Q: The target is an anti-sigma factor antagonist from an Actinomycetes bacterium, with this sequence: MEDFSLEIEDRGPSGALIVARGELSIMSAPGLAVEIGALVSRGVRRVVLDLGEVVFADSTGLGFLLNGLRRLSRVGGQLVLVVPPGHVHRVFEMTRLDGVFHLMDTRAQALGELGLAAVGAEG

The starting design is a 68-residue minibinder: SEKQREILRKLSELNLKALSKDEFRSEFKKIGIEVAEKFTDDFFEDLRWLIKKPGYTAEDLFRFFFIN

Structure prediction before any mutation:
Amino acid sequence: MEDFSLEIEDRGPSGALIVARGELSIMSAPGLAVEIGALVSRGVRRVVLDLGEVVFADSTGLGFLLNGLRRLSRVGGQLVLVVPPGHVHRVFEMTRLDGVFHLMDTRAQALGELGLAAVGAEG
Amino acid sequence: SEKQREILRKLSELNLKALSKDEFRSEFKKIGIEVAEKFTDDFFEDLRWLIKKPGYTAEDLFRFFFIN
């Protein structure tokens, strides 16, 4: 079970939802950073990244999330992470990254926060 | 631990916000924070950006590196 997966849903001209599954580590996280960069290059400015089915994250994986946040921040964009209560949320707390990233418990909350709930496809 | 407290003390003494990318990597090696060779230059730029954020401290950065 080494599969890591990303699904990207268009949420209008400037919005996107990314759903990640599996483990966020050195083997998987570069692909996530690449996808966020590509979205930004295409004009996306509001991104929800759903980590609800990510079962493991280490500091290398978190570092690539920081890359995505930095890229969005430089163009005035926003990144909201879906991180339900559990192990991954505790990793954000232990590293104090829960104060750096905008975390929400559910996808619905995150989409609502960025005004993406009724845009594009229903997720 | 006493070693972790020594590393934290050394981190707190550095002007992390003023370091170049290469200086950042070098100082981390000197104080015993293992910087994996797989980390790219962008990784260190991301960390430099992180440490400049209001409210994020050397202690927080230490915790970032020492999670499993």

Where do they meet?

A: At a mostly helical site. The target offers hydrophobic side chains, including Leu62, Phe64, Leu66, Leu69, Leu97 and Val100, alongside polar Ser59, Asn67 and Thr95 and charged Asp58, Arg70 and Arg96. All structures and binding effects here are computed predictions, not measurements. Each mutant is compared with the parent sequence, meaning the best design so far.

Q: What does Lys38Arg/Asn68Leu do to the binder?

A: Lys38 rests against target Ile26, and the terminal Asn68 grazes target Phe56 and Asp58. Predicted affinity is about the same, so neither change is kept. Arg38 retains the contact, while Leu68 moves onto target Ser59 and Val91 without evident benefit.

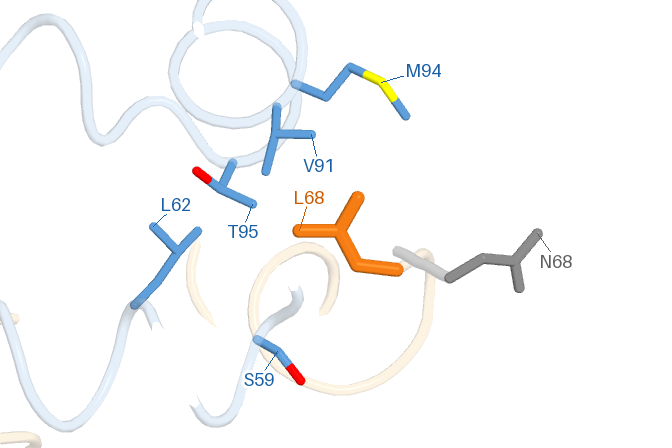
Asn68Leu near target Ser59 and Val91, with the old side chain gray, the new one orange and target residues blue. These views use one predicted model apiece and draw its polar contacts as dashes; the text counts only contacts that most of the models share.

Q: How about Phe39Met/Asp46Glu/Ile67Leu?

A: Phe39 brushes target Thr60, and Ile67 lies against target Ser59, Met94 and Thr95. Asp46 touches target Leu66, hydrogen-bonds to target Asn67 and forms a salt bridge with target Arg70. Predicted binding is weaker, and the mutant has no reliable placement. Glutamate preserves the charge, so its extra length may fit poorly, but either other change could be responsible.

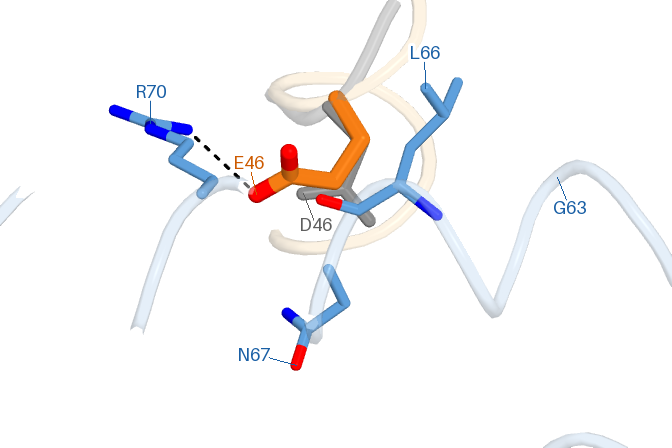
Asp46Glu beside target Leu66, Asn67 and Arg70.

Q: And Asp46Ser/Ile67Phe?

A: This replaces the acid paired with target Arg70 and the isoleucine beside target Met94. Predicted binding is essentially unchanged, and the parent sequence stays. Ser46 hydrogen-bonds to target Asn67 and Arg70, while Phe67 reaches additionally to target Asp58, Leu62 and Val91. Elsewhere, binder Phe43 gains target Phe64, and binder Tyr56 loses its packing against target Arg96 and Leu97. The salt bridge seems replaceable, though gains and losses may be cancelling.

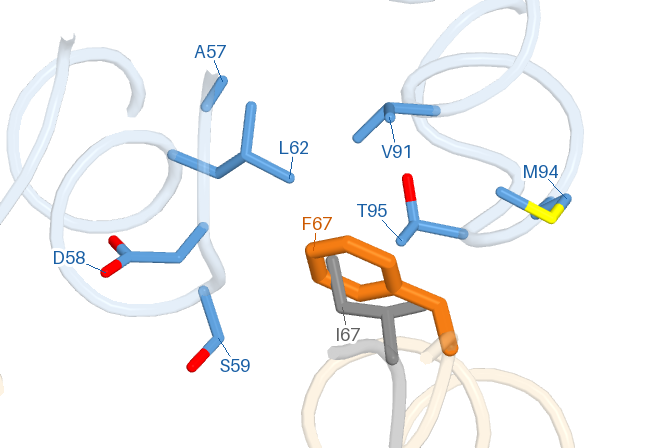
Ile67Phe among target Asp58, Ser59, Leu62, Val91, Met94 and Thr95.

Q: What happens with Glu45His/Leu50Gln/Asp60Tyr?

A: Glu45 only skims target Arg70, Leu50 sits on target Leu66, Leu97 and Val100, and Asp60 makes a salt bridge with target Arg96. Predicted affinity decreases. There is no dependable pose to inspect, but placing a polar amide on a hydrophobic patch and removing a charge pair are both plausible costs.

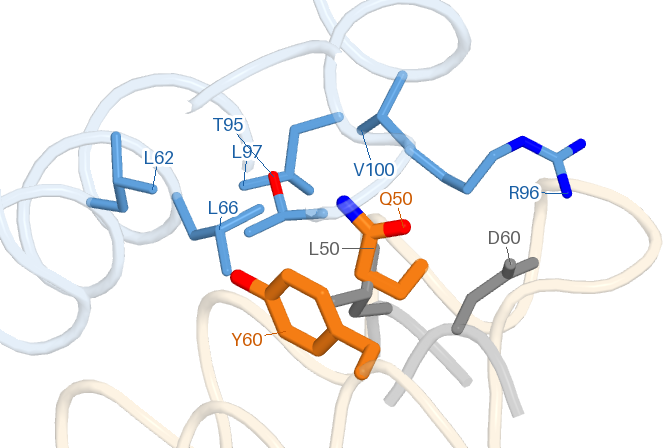
Leu50Gln/Asp60Tyr laid onto the parent sequence's pose, with target Leu66, Arg96, Leu97 and Val100.

Q: What about Asp46His/Asp60Gln?

A: These aspartates pair with target Arg70 and Arg96, respectively. The mutant is predicted to bind more weakly, and its position on the target is uncertain. Since serine is tolerated at binder position 46, the cause may be histidine's bulk or the loss of both acids together.

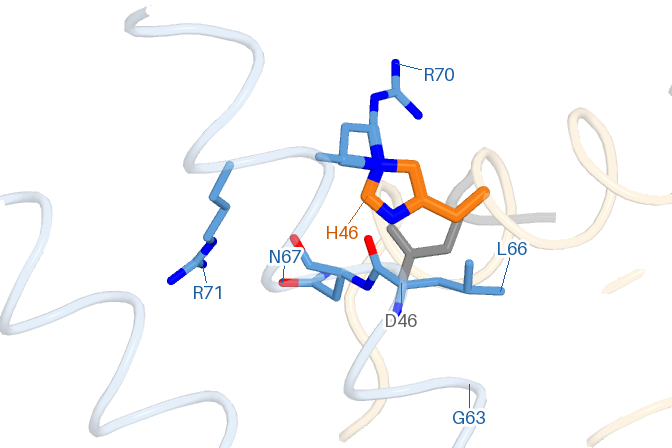
Asp46His near target Leu66, Asn67 and Arg70.

Q: How does Lys38Ile/Tyr56Leu fare?

A: Lys38 contacts target Ile26. Tyr56 hydrogen-bonds to the backbone of target Thr95 and leans on target Arg96, Leu97 and Val100. The pair is predicted to impair binding, leaving no trustworthy contacts. Leucine has neither tyrosine's broad ring nor its hydroxyl, a likely cost, although the two changes cannot be separated.

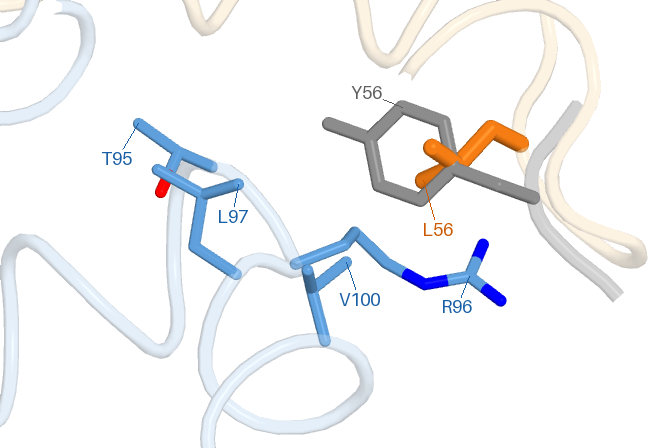
Tyr56Leu beside target Thr95, Arg96, Leu97 and Val100.

Q: And Asp60Glu/Phe64Arg?

A: Asp60 pairs with target Arg96, and the binder's Phe64 lies against target Ser59 and Leu97. Predicted binding is weaker, with no clear docking arrangement. Arginine would bring a positive charge into largely hydrophobic surroundings, which seems more disruptive than lengthening the acid.

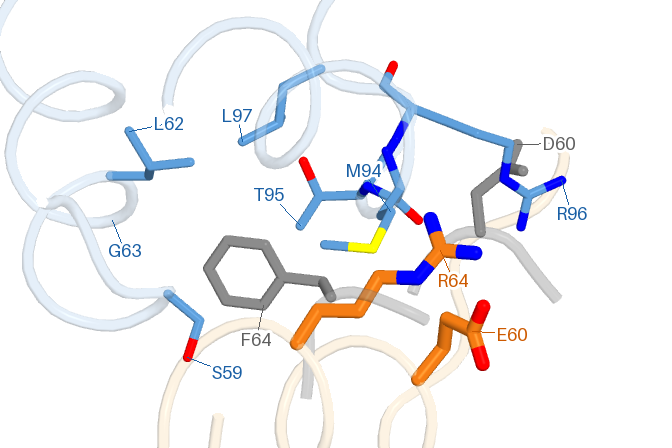
Asp60Glu/Phe64Arg with target Ser59, Leu62, Arg96 and Leu97.

Q: What do the aromatics in Leu50Tyr/Asp60Trp/Phe64Tyr do?

A: Binder Leu50 and Phe64 both touch target Leu97, next to the arginine that binder Asp60 engages. Predicted affinity decreases, and no convincing pose emerges. All three side chains grow, so crowding is a reasonable guess, as is the cost of burying hydroxyl groups.

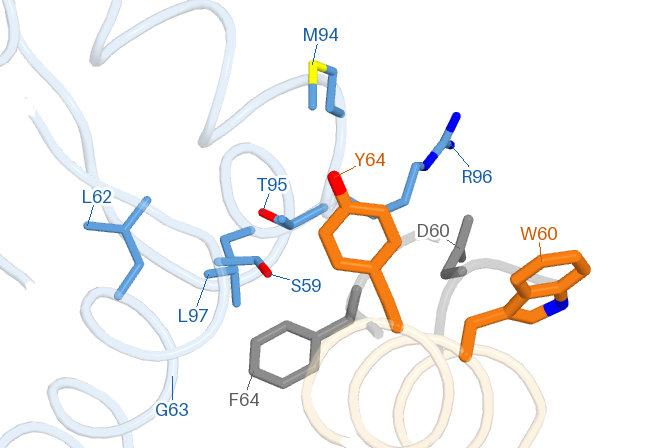
Asp60Trp and Phe64Tyr near target Ser59, Leu62, Arg96 and Leu97.

Q: What about Phe43Val/Asp46Gly/Ile67Val?

A: Phe43 grazes target Gly63, Asp46 engages target Leu66, Asn67 and Arg70, and Ile67 touches target Ser59, Met94 and Thr95. This mutant is predicted to bind more tightly and becomes the parent sequence.

Val43 settles against target Gly63 and Phe64, Gly46 makes only glancing contact, and Val67 meets target Asp58, Ser59, Val91 and Thr95. Binder Arg63 gains target Met94, while binder Tyr56 loses packing. Smaller side chains may let the helices sit together more comfortably, outweighing the lost salt bridge, but the credit belongs to the set.

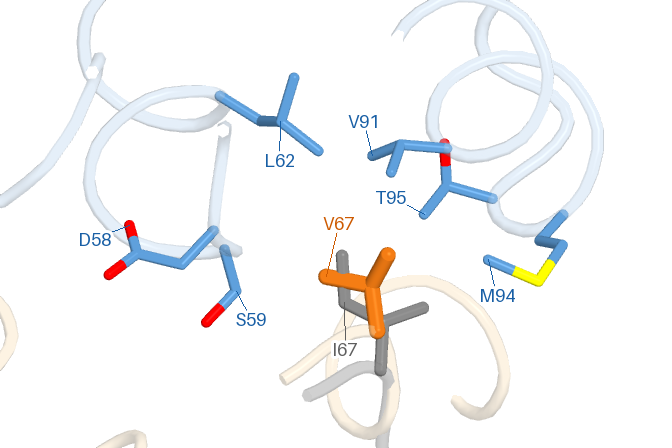
Ile67Val among target Asp58, Ser59, Val91 and Thr95.

Q: What is the effect of Phe39Leu/Leu50Lys?

A: Phe39 now rests on target Ser59 and Thr60, and Leu50 still covers target Leu66, Leu97 and Val100. Predicted affinity decreases sharply, and the binder cannot be placed with confidence. Burying lysine's charge on that patch is the likeliest cause, consistent with the mutants carrying glutamine or tyrosine there, though none changes Leu50 alone.

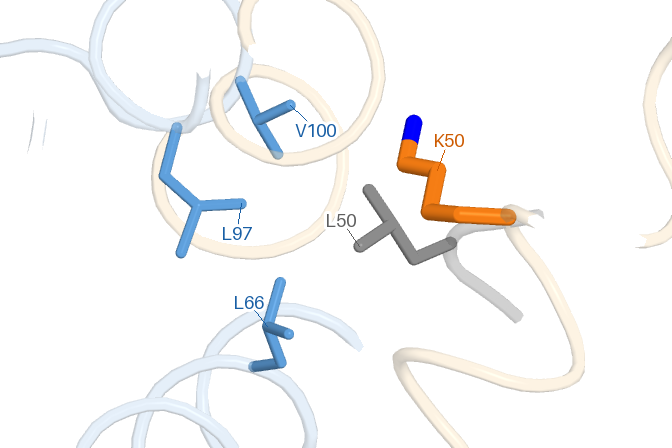
Leu50Lys laid onto the parent sequence's pose, facing target Leu66, Leu97 and Val100.

Q: And Thr40Leu/Val43Phe?

A: Thr40 lightly touches target Phe64, and Val43 fits against target Gly63 and Phe64. Together the changes are predicted to impair binding, and the pose is unresolved. Restoring the ring may overfill the space opposite the target's glycine, though the larger Leu40 could also interfere.

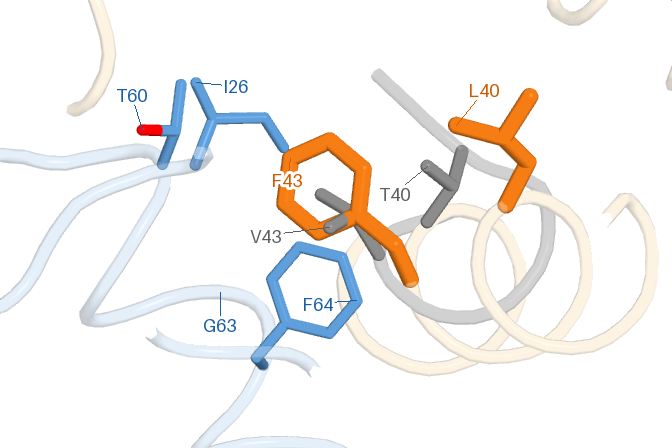
Thr40Leu/Val43Phe near target Ile26, Thr60, Gly63 and Phe64.

Q: How about Phe39Gln/Lys53Leu?

A: Phe39 contacts target Ser59 and Thr60, and Lys53 lies on target Val100. The mutant is predicted to bind more weakly. Gln39 hydrogen-bonds to target Thr60, and Leu53 keeps the valine contact. Binder Trp49 and Tyr56 gain contacts, but binder Phe64 loses target Leu66 and binder Val67 loses target Ser59. A new hydrogen bond may not repay lost packing, since its partners must first give up water.

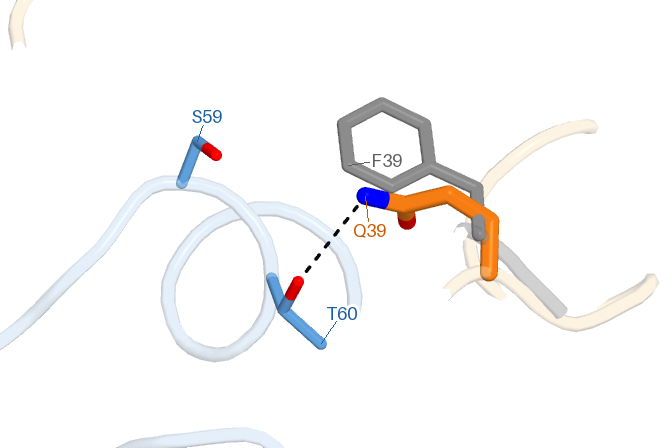
Phe39Gln beside target Ser59 and Thr60.

Q: What does Asp42Glu/Asn68Arg do?

A: Asp42 touches target Phe64, while Asn68 now contacts target Asp58 and hydrogen-bonds to the backbone of target Ser59. Predicted affinity holds about level, so the parent sequence stays. Glu42 keeps its contact, and Arg68 lies against target Phe56 without forming a salt bridge to the nearby aspartate. The binder's terminus appears tolerant.

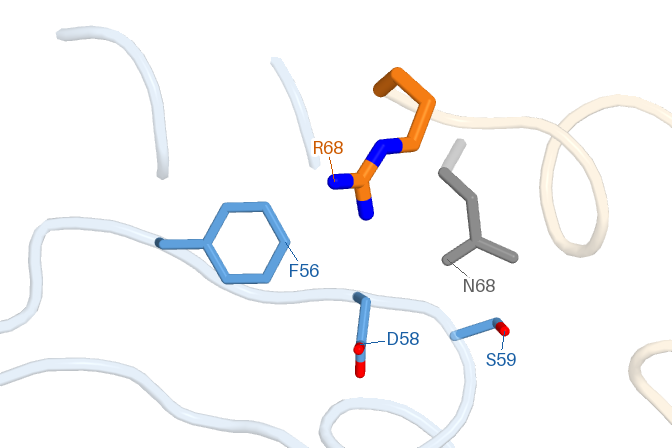
Asn68Arg with target Phe56, Asp58 and Ser59.

Q: And Trp49Phe/Phe64Leu?

A: Trp49 leans on target Leu69 and Arg70, and binder Phe64 touches target Ser59, Leu62, Leu66 and Leu97. Predicted binding is stronger, and both changes are carried forward.

Phe49 keeps both of tryptophan's partners, whereas Leu64 retains only target Ser59. Binder Gly55 gains a backbone hydrogen bond to target Arg96, and binder Tyr56 packs against that arginine and bonds to its backbone. Binder Leu50 loses target Val100, and binder Arg63 loses target Met94. Smaller side chains that remain hydrophobic may let the binder's loop seat better.

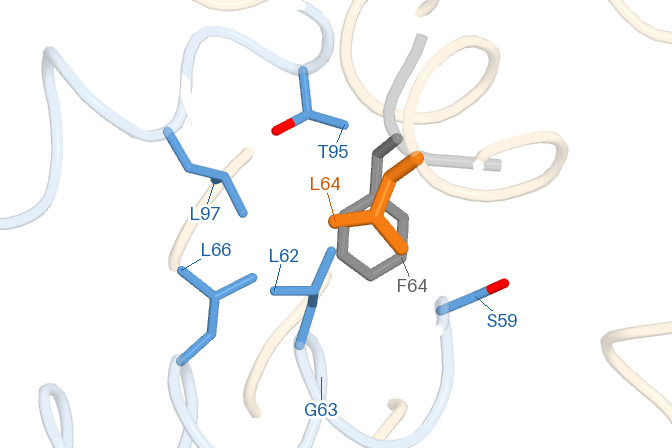
Phe64Leu among target Ser59, Leu62, Leu66 and Leu97.

Q: What happens with Asp60Asn/Arg63Lys?

A: Asp60 pairs with target Arg96, while Arg63 touches target Thr95 and brings a like charge close to that same arginine. Predicted affinity hardly moves, and neither change is kept. Asn60 still touches target Arg96 without the salt bridge, Lys63 makes only faint contact, and the binder's loop trades its bonds to target Arg96 for one to the backbone of target Thr95. Losing an attraction and easing a repulsion may roughly cancel.

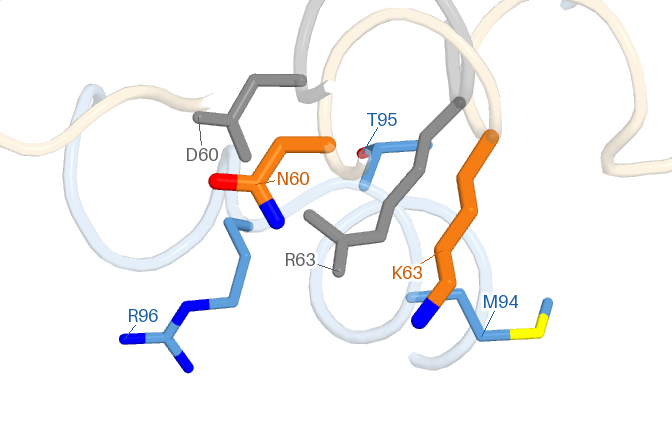
Asp60Asn/Arg63Lys beside target Met94, Thr95 and Arg96.

Q: How does Glu37Ser/Phe65Ile fare?

A: Glu37 has no consistent target contact, and Phe65 just brushes target Ser59. Predicted affinity increases greatly, making this the parent sequence. The new side chains touch the target no more than the old ones, so their contacts do not explain the gain. Elsewhere, binder Phe49 gains target Leu66 and binder Leu64 gains target Leu62, suggesting an indirect adjustment of the binder's helices.

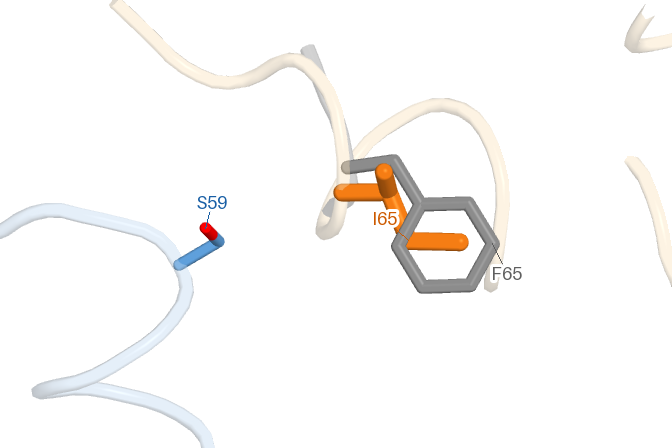
Phe65Ile near target Ser59.

Q: Which design comes out best overall?

A: That one, which is predicted to bind far more tightly than the start and has a confidently modelled interface. It carries Glu37Ser/Phe43Val/Asp46Gly/Trp49Phe/Phe64Leu/Phe65Ile/Ile67Val and reads: SEKQREILRKLSELNLKALSKDEFRSEFKKIGIEVASKFTDDVFEGLRFLIKKPGYTAEDLFRLIFVN

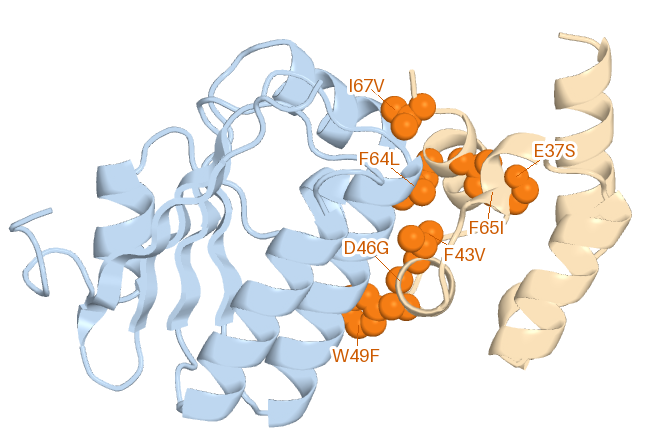
The final complex, with the target pale blue, the binder pale orange and side chains that differ from the start as orange spheres.

Q: What does this target want from a binder?

A: The predictions favor a hydrophobic center of moderate bulk: binder Phe49 on target Leu66, Leu69 and Arg70, binder Leu50 on target Leu66 and Leu97, and binder Leu64 on target Leu62. Around it they favor compact binder residues, with Val43 against target Thr60 and Phe64, glycine at 46, and Val67 against target Asp58, Ser59 and Thr95.

They also favor keeping binder Phe39 on target Ser59, and engaging target Arg96 through binder Gly55, Tyr56 and Asp60, although Asn60 is tolerated alongside Lys63. Binder Ser37 and Ile65 are favored as a pair despite little direct contact, while positions 42 and 68 look permissive.

The predictions argue against polar or charged side chains at binder positions 50 and 64, and against extra bulk at 43, 46 and 60. Because every mutant combines changes, each of these preferences remains an inference.